The starting design is a 115-residue nanobody against dihydrodipicolinate reductase from Enterobacterales, an enzyme of lysine biosynthesis. Every structure and outcome here is computed rather than measured.

Target sequence: MHDANIRVAIAGAGGRMGRQLIQAALALEGVQLGAALEREGSSLLGSDAGELAGAGKTGVTVQSSLDAVKDDFDVFIDFTRPEGTLNHLAFCRQHGKGW

Starting nanobody: EVQLVESGGGLVQAGESLRLSCAASGSDFIILRMGWYRQPPGKQREGVAAIIFTGTTFYAESVKGRFAISKANAKNTVYLQMNSLRPEDTAVYYCKVKIGNDHYWGQGTQVTVSS

Predicted starting complex, target first:
């Protein structure tokens, strides 16, 4: 079994695009779902991201804090909003994450 | 609870074809990736072909052009059509599915290709 997986973090995990990205991350060889994010206050916080996407339990729970998941991903994906994208780029630059 | 039933293996001569089937049951979730691995005698298990929920297929270089993977969505069944078989294709072939972050393996089916 190859273990050189790229771990992805997906913002807006509960949205249509977010769920599709979760499905893609779970389907692709060499890719692993590392983190799933929603805005603070979302009713989806604490949900399992894989179950949210209809693909089965992953053990990856939806979080609102990048600090809580900073060590769980290599690449960050955010198509939700320009404001969210800027915050996530700043976090990735600070912690050496690609995206 | 997830069960995989493989079939279609056997003994054939070089140049002949076989079709493997793998039916998955017992999952309430979408199976996003299904595929085939093989373990040749005395070697480690290696990937052969996979298909994902979009219909996109992946093949090991050694089987491209000879093997074709397909699926029947209504049956959660994946097929591997193996054409132009060679003695080096001799292996135990395993079906694998991914549900969430868990991997499920079939029992394996022997394919033996004689020259």
């Amino acid at each position: 079994m190859h273990d050189a997986n790229i771990r992805v973090a997906i913002a807006g995990a509960g949205g249509r695009m977010g769920r599709q990205l979760i499905q893609a991350a779970l389907a692709l060889e060499g890719v692993q779902l590392g983190a799933a994010l929603e805005r603070e206050g979302s009713s989806l916080l604490g949900s399992d991201a894989g179950e949210l996407a209809g693909a089965g339990k992953t053990g990856v729970t939806v979080q609102s804090s990048l600090d809580a998941v900073k060590d769980d991903f290599d690449v960050f994906i955010d198509f939700t909003r320009p404001e969210g994208t800027l915050n996530h780029l700043a976090f990735c630059r600070q912690h050496g994450k690609g995206w | 609870e997830v069960q995989l039933v493989e079939s279609g293996g056997g003994l054939v001569q070089a140049g002949e074809s076989l079709r493997l089937s793998c039916a998955a049951s017992g999952s309430d979730f979408i199976i996003l990736r299904m595929g085939w691995y093989r373990q040749p005698p005395g070697k480690q298990r290696e990937g052969v072909a996979a298909i994902i929920f979009t219909g996109t297929t992946f093949y090991a270089e050694s089987v491209k052009g000879r093997f074709a993977i397909s699926k029947a969505n209504a049956k959660n069944t994946v097929y591997l059509q193996m054409n132009s078989l060679r003695p080096e294709d001799t292996a135990v072939y395993y079906c694998k599915v991914k549900i969430g972050n868990d991997h499920y393996w079939g029992q394996g089916t022997q394919v033996t290709v004689s020259s």

Numbering is sequential along each chain, without an antibody scheme. The binder's CDR1 spans the target's Gln23–Ala27 helix segment, neighboring Glu29 and the loop around Ala55. CDR2 leans on the helix, while CDR3 hydrogen-bonds to the backbone of both helix and loop. Each trial alters the parent, the best binder so far.

## Trial 1

Binder Phe29 lies against target Glu51 and Gly54–Gly56, and binder Asn101 hydrogen-bonds to the target's Lys57 and Thr58 backbone. Good or bad for binding: F29S with N101H?

Prediction: Bad. The variant cannot be placed reliably. Serine gives up a broad ring surface, though histidine may also fit poorly.

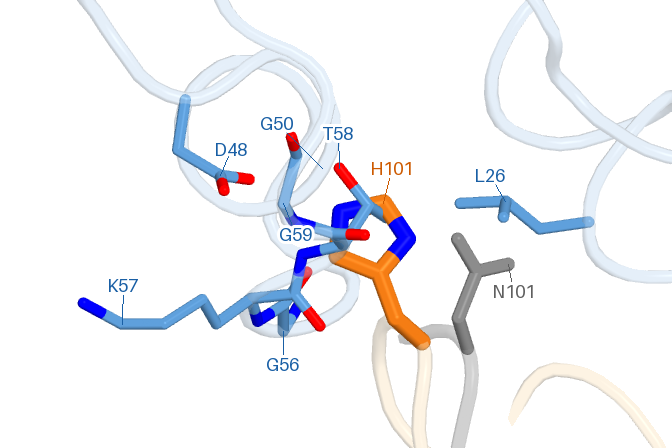
N101H on the parent's pose near target Lys57 and Thr58, with the old side chain gray, the new orange and target residues blue. In every panel, a dashed line is a polar contact in that particular model; only those that persist from model to model count as bonds in the text.

## Trial 2

Binder Leu32 touches target Gln23, Leu26, Ala27 and Ala55. Does L32I, with N101L at the Thr58 contact, weaken the interaction?

Prediction: Yes, it weakens, and docking becomes uncertain. Isoleucine's earlier branch or the loss of asparagine's polar amide could be responsible.

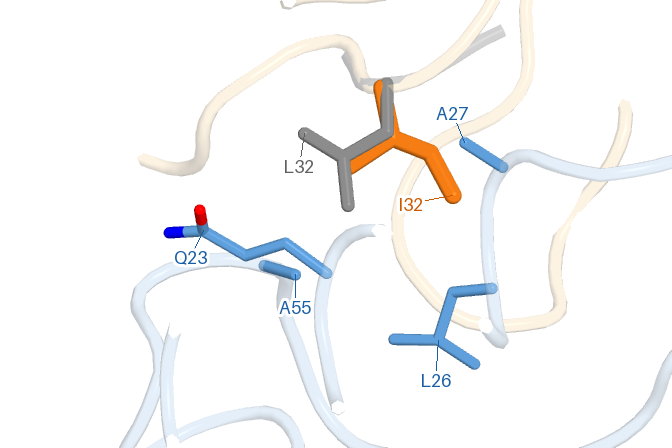
L32I beside target Gln23, Leu26, Ala27 and Ala55.

## Trial 3

Binder Leu32 sits between the target's helix and Ala55. Is binding lower or higher after L32F alone?

Prediction: Lower. No dependable pose emerges, suggesting that this space cannot accommodate a rigid ring.

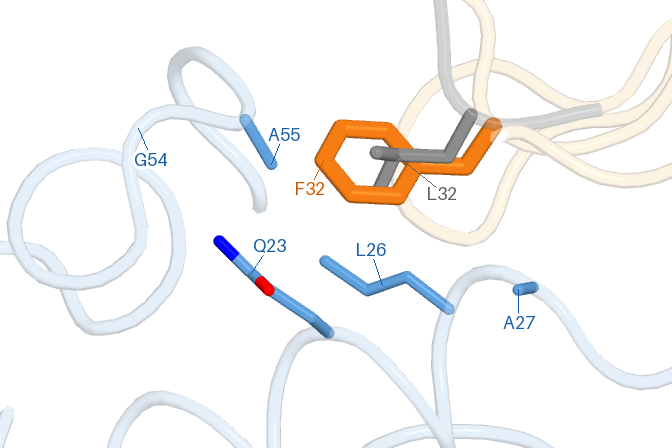
L32F among target Gln23, Leu26, Ala27 and Ala55.

## Trial 4

Binder Phe58, in CDR2, grazes target Leu28. Good or bad for binding: F58Y?

Prediction: Neither good nor bad. Tyrosine makes the same glancing contact, and its hydroxyl apparently finds no partner.

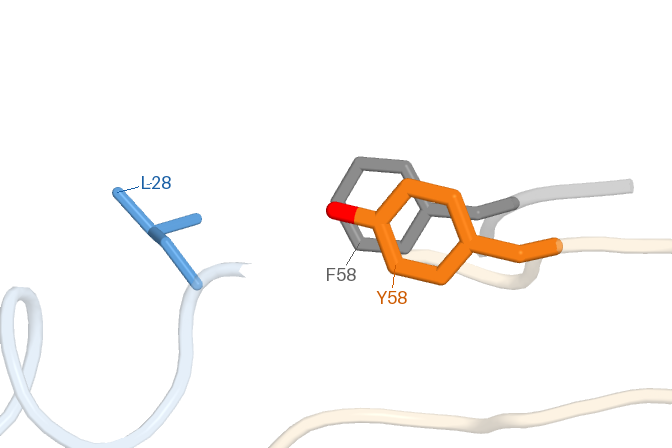
F58Y near target Leu28.

## Trial 5

Binder Phe29 covers the target's Gly54–Gly56 stretch, and binder Ile52 meets target Ala27. Does F29L with I52L weaken the interaction?

Prediction: Yes, it weakens, leaving the binder's placement unclear. Both positions stay hydrophobic, so shape probably matters at one or both.

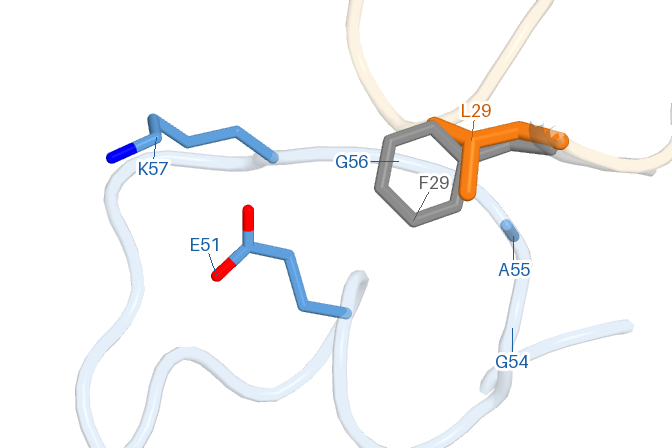
F29L on the parent's pose, beside target Glu51 and Gly54–Lys57.

## Trial 6

Binder Phe29 and Asn101 both contact the target's Gly54–Thr58 loop. Is binding lower or higher after F29T with N101R?

Prediction: Lower, with no trustworthy pose. Threonine may cover too little of the loop, or arginine may be too long.

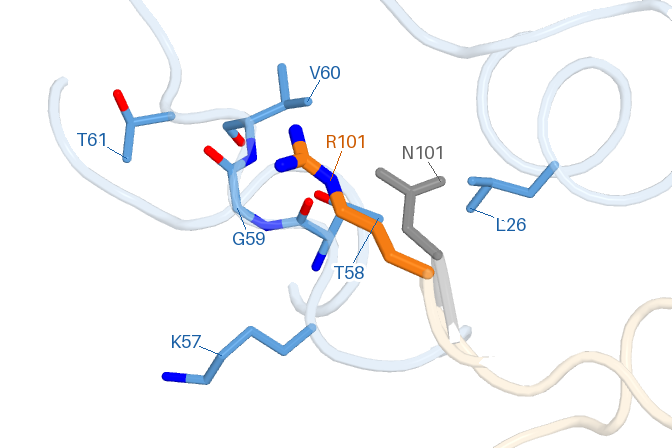
N101R on the parent's pose, near target Lys57–Thr61.

## Trial 7

Binder Leu32 rests on the target helix, while binder Arg33 hydrogen-bonds to target Ala27's backbone and forms a salt bridge with Glu29. Good or bad for binding: L32M with R33D?

Prediction: Bad. The complex is poorly defined. Aspartate plausibly repels target Glu29, although methionine may contribute.

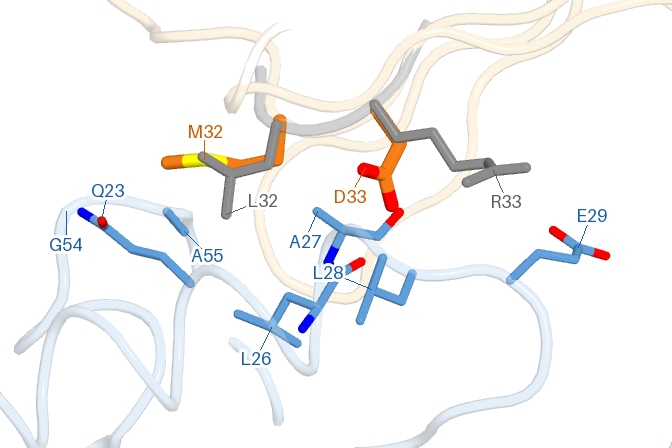
L32M and R33D on the parent's pose, near target Leu26, Ala27 and Glu29.

## Trial 8

Binder Leu32 bridges the target's helix and Ala55, and binder Ile99 skims target Ala55–Lys57. Does L32N with I99V weaken the interaction?

Prediction: No, the interaction tightens, and this variant becomes the parent. Binder Asn32 still touches target Leu26 and adds a hydrogen bond to Ala55's backbone, while binder Val99 makes no lasting contact. Elsewhere in the binder, Ile30 settles against target Ala55 and Gly56, Lys96 pairs with target Glu29, and Phe29 leaves target Glu51, Gly54 and Ala55. A small amide may suit the exposed backbone, but neither substitution is tested alone.

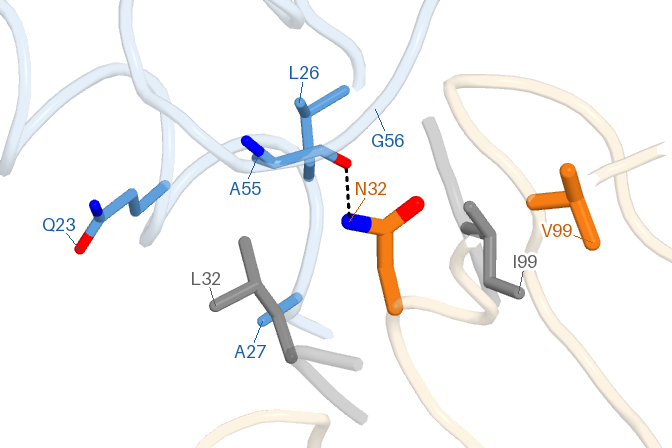
L32N and I99V near target Leu26, Ala55 and Gly56.

## Trial 9

Binder Lys98 now hydrogen-bonds to the backbone of target Ala25, Leu26, Leu28 and Val31. Is binding lower or higher after K98L?

Prediction: Much lower, and no credible pose remains. A helix end exposes carbonyl oxygens, and leucine's side chain cannot donate hydrogen bonds to them, which likely explains the loss.

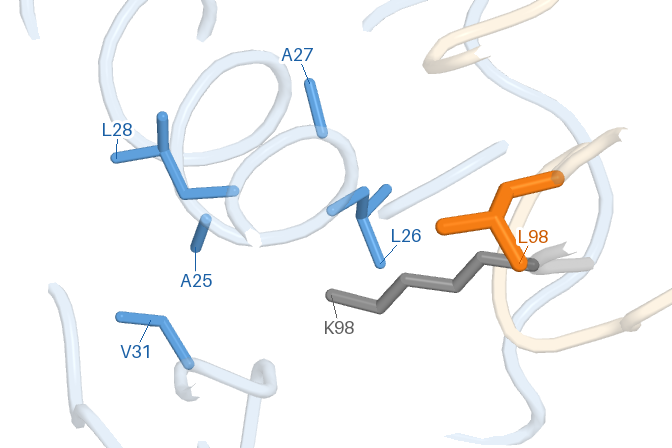
K98L beside target Ala25–Leu28 and Val31.

## Trial 10

Binder Ile30 lies against target Ala55 and Gly56, and binder Arg33 engages target Ala27 and Glu29. Good or bad for binding: I30N with R33W?

Prediction: Very bad. Docking is unresolved. Losing either the nonpolar contact or arginine's polar bonds could explain it, as could tryptophan's bulk.

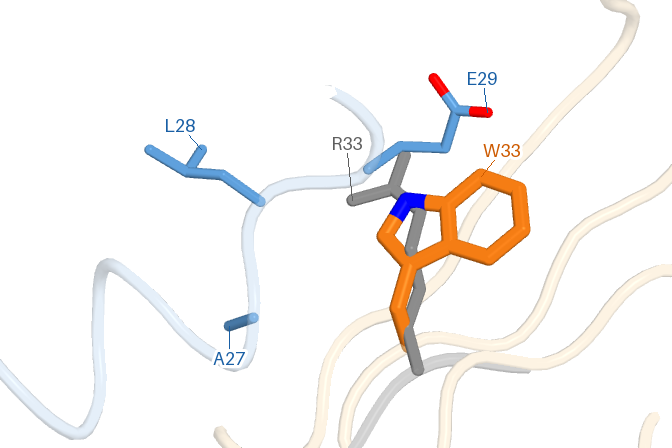
R33W near target Ala27, Leu28 and Glu29.

## Trial 11

Binder Arg33 bonds to target Ala27 and Glu29, and binder Ile52 also touches that Ala27. Does R33L with I52T weaken the interaction?

Prediction: Yes, it weakens. Binder Leu33 still touches target Glu29, and binder Thr52 keeps the Ala27 contact. Arginine's hydrogen bond and salt bridge are gone, a likely cost, though threonine may share the blame.

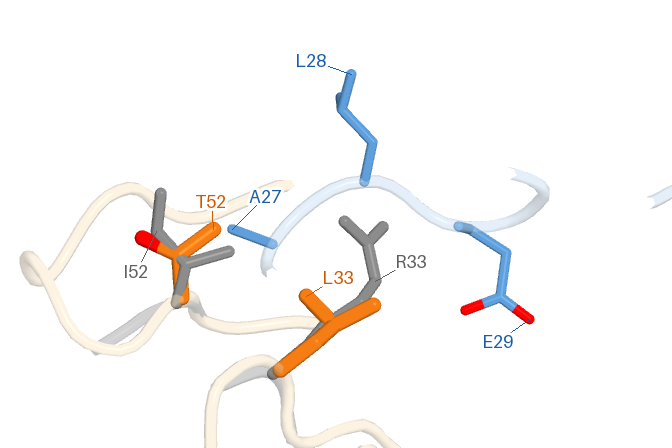
R33L and I52T beside target Ala27–Glu29.

## Trial 12

Binder Lys98 donates hydrogen bonds to the backbone around the target's helix end. Is binding lower or higher after K98H?

Prediction: Higher, making this the new parent. Binder His98 keeps only the bond to target Leu26. Binder Asn32 gains contact with target Ala27, and binder Tyr37 with target Glu29, while binder Asn101 trades side-chain contact at target Gln32 for Leu26. Unlike leucine, histidine remains a donor, and its shorter reach may let its neighbors settle closer.

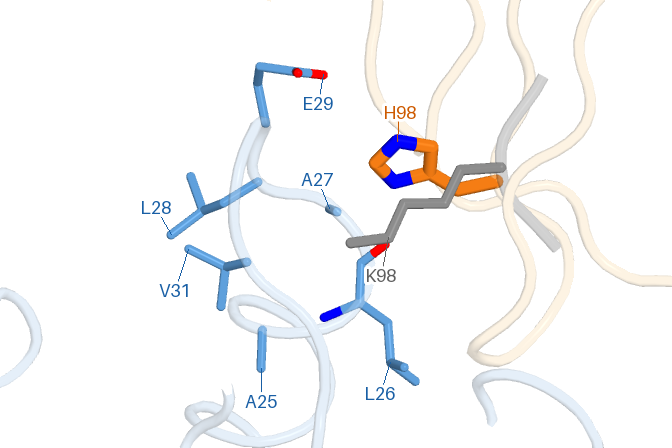
K98H beside target Ala25–Glu29 and Val31.

## Trial 13

Binder Arg33 pairs with target Glu29. Binder Asn101 now touches target Leu26 and Thr58 and hydrogen-bonds to target Gln32 and Leu33. Good or bad for binding: R33E with N101M?

Prediction: Very bad, with no convincing pose. Glutamate would face a like charge and methionine lacks an amide, so either could be disruptive.

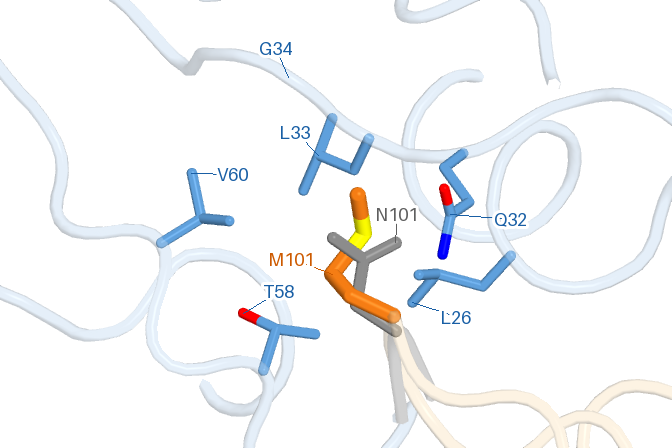
N101M on the parent's pose, near target Leu26, Gln32, Leu33 and Thr58.

## Trial 14

Binder Phe53 rests on target Gln23 and Ala27, while binder Phe58 has no regular partner. Does F53I with F58Y weaken the interaction?

Prediction: No, it is essentially unaffected, and the parent stays. Binder Ile53 loses the helix contacts as binder Tyr58 reaches target Trp99. These effects may cancel, or both may be minor.

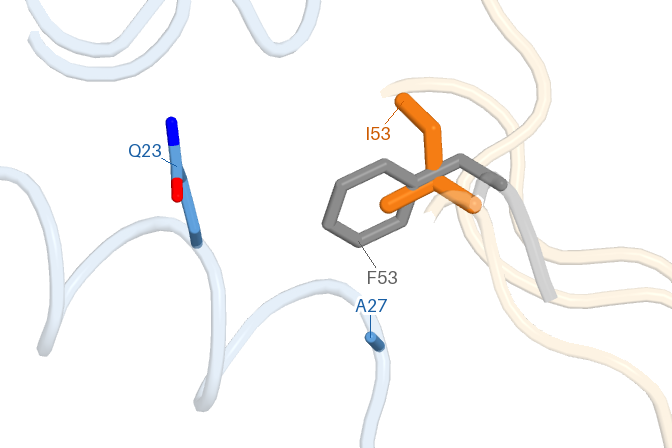
F53I near target Gln23 and Ala27.

## Trial 15

Binder Asn32 touches target Leu26 and Ala27 and bonds to Ala55's backbone, while binder Ile52 meets target Ala27. Is binding lower or higher after N32L with I52M?

Prediction: Much lower, and the placement is doubtful. Restoring leucine removes the hydrogen-bonding amide, which supports its value, although methionine's effect cannot be separated.

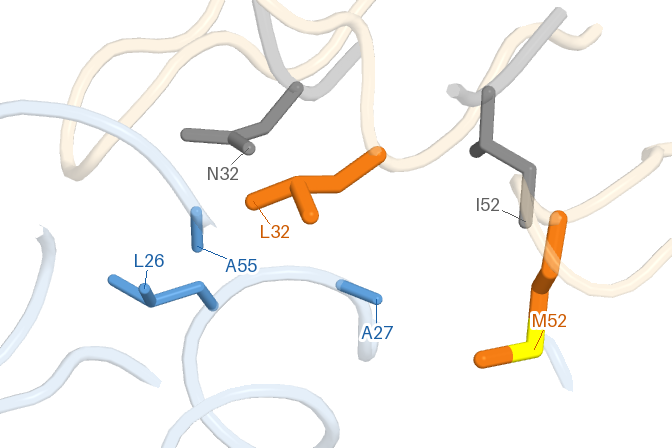
N32L and I52M near target Leu26, Ala27 and Ala55.

## Trial 16

Binder Ile30 covers target Ala55 and Gly56. Good or bad for binding: I30S?

Prediction: Very bad. Binder Ser30 hydrogen-bonds to the target's Ala55 and Lys57 backbone, and binder Phe29 shifts onto target Lys57–Gly59. However, binder Asn32 loses its Ala55 bond and Ala27 contact, and binder Asn101 leaves target Leu26. The new bonds seem to pull the binder into a poorer arrangement.

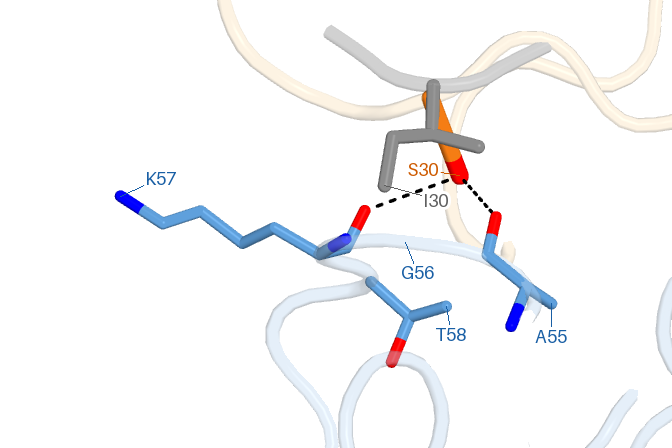
I30S beside target Ala55–Thr58, with the parent laid onto the variant's pose.

## Trial 17

Neither Thr54 nor Phe58 in the binder's CDR2 consistently touches the target. Does T54D with F58Y weaken the interaction?

Prediction: No, the interaction tightens, and both substitutions are carried forward. Neither new residue makes a persistent contact, and binder Arg33 loses its salt bridge with target Glu29. The contacts do not explain the gain.

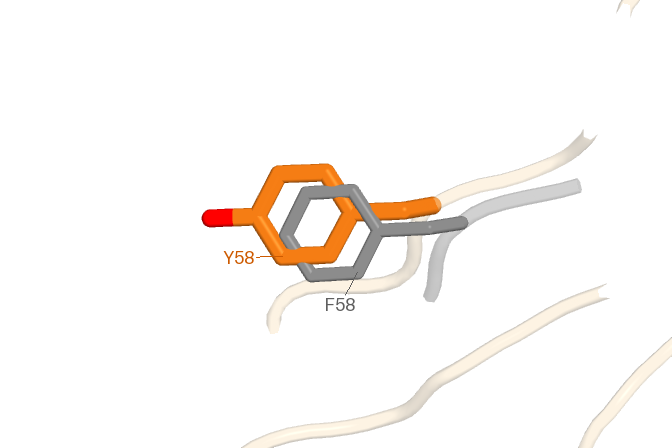
F58Y, with no target residue close enough to draw.

## Trial 18

Binder Gly100 brushes target Leu26, Ala55, Lys57 and Thr58, and binder His103 lies against target Gln32. Is binding lower or higher after G100Y with H103Y?

Prediction: Much lower, without a reliable pose. A ring replacing glycine may crowd the interface or strain CDR3, though H103Y could also matter.

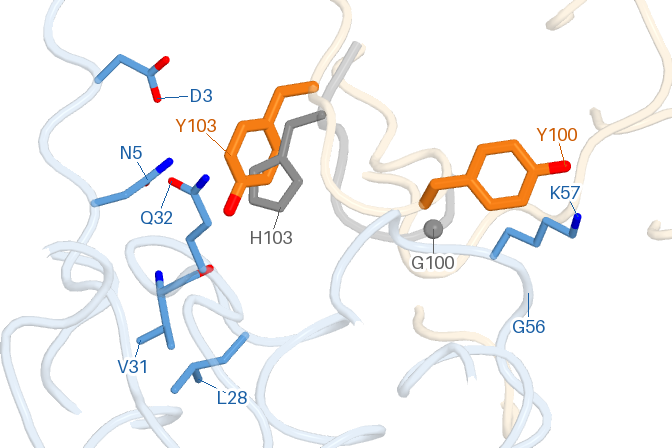
G100Y and H103Y near target Gln32, Gly56 and Lys57.

## What the target wants

The best design comes from trial 17 and carries L32N, T54D, F58Y, K98H and I99V. Its interface is modelled with confidence, and its predicted binding is far better than the starting design's.

Final nanobody: EVQLVESGGGLVQAGESLRLSCAASGSDFIINRMGWYRQPPGKQREGVAAIIFDGTTYYAESVKGRFAISKANAKNTVYLQMNSLRPEDTAVYYCKVHVGNDHYWGQGTQVTVSS

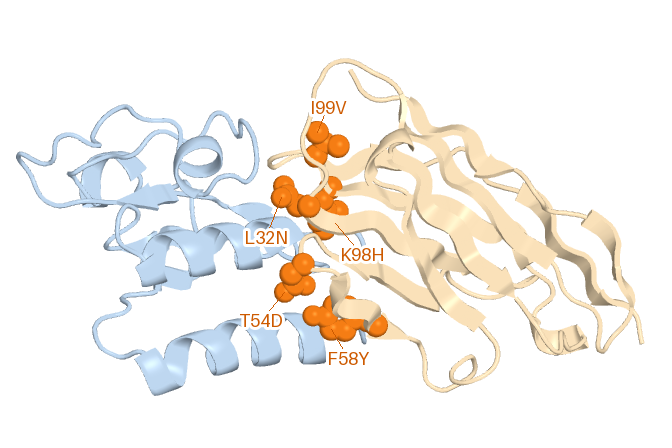
The final complex, with the target pale blue, the binder pale orange and substituted side chains as orange spheres.

The predictions favor hydrogen-bond donors aimed at exposed target backbone: binder Asn32 to Ala55, His98 to Leu26, Arg33 to Ala27 and Asn101 to Leu33. Target Glu29 suits positive or polar partners, with binder Lys96 supplying a salt bridge and binder Tyr37 a hydrogen bond. Nonpolar support comes from binder Ile30 on target Ala55 and Gly56, and binder Ile52 and the apparently more replaceable Phe53 on the helix.

The clearest things to avoid in the binder, each tested alone, are serine at 30, phenylalanine at 32 and leucine at 98. Paired substitutions also argue, less firmly, against acids at 33, bulk at 100 and replacing Phe29, Ile52 or Asn101. Above all, the predictions favor hydrogen bonds that leave the neighboring contacts intact.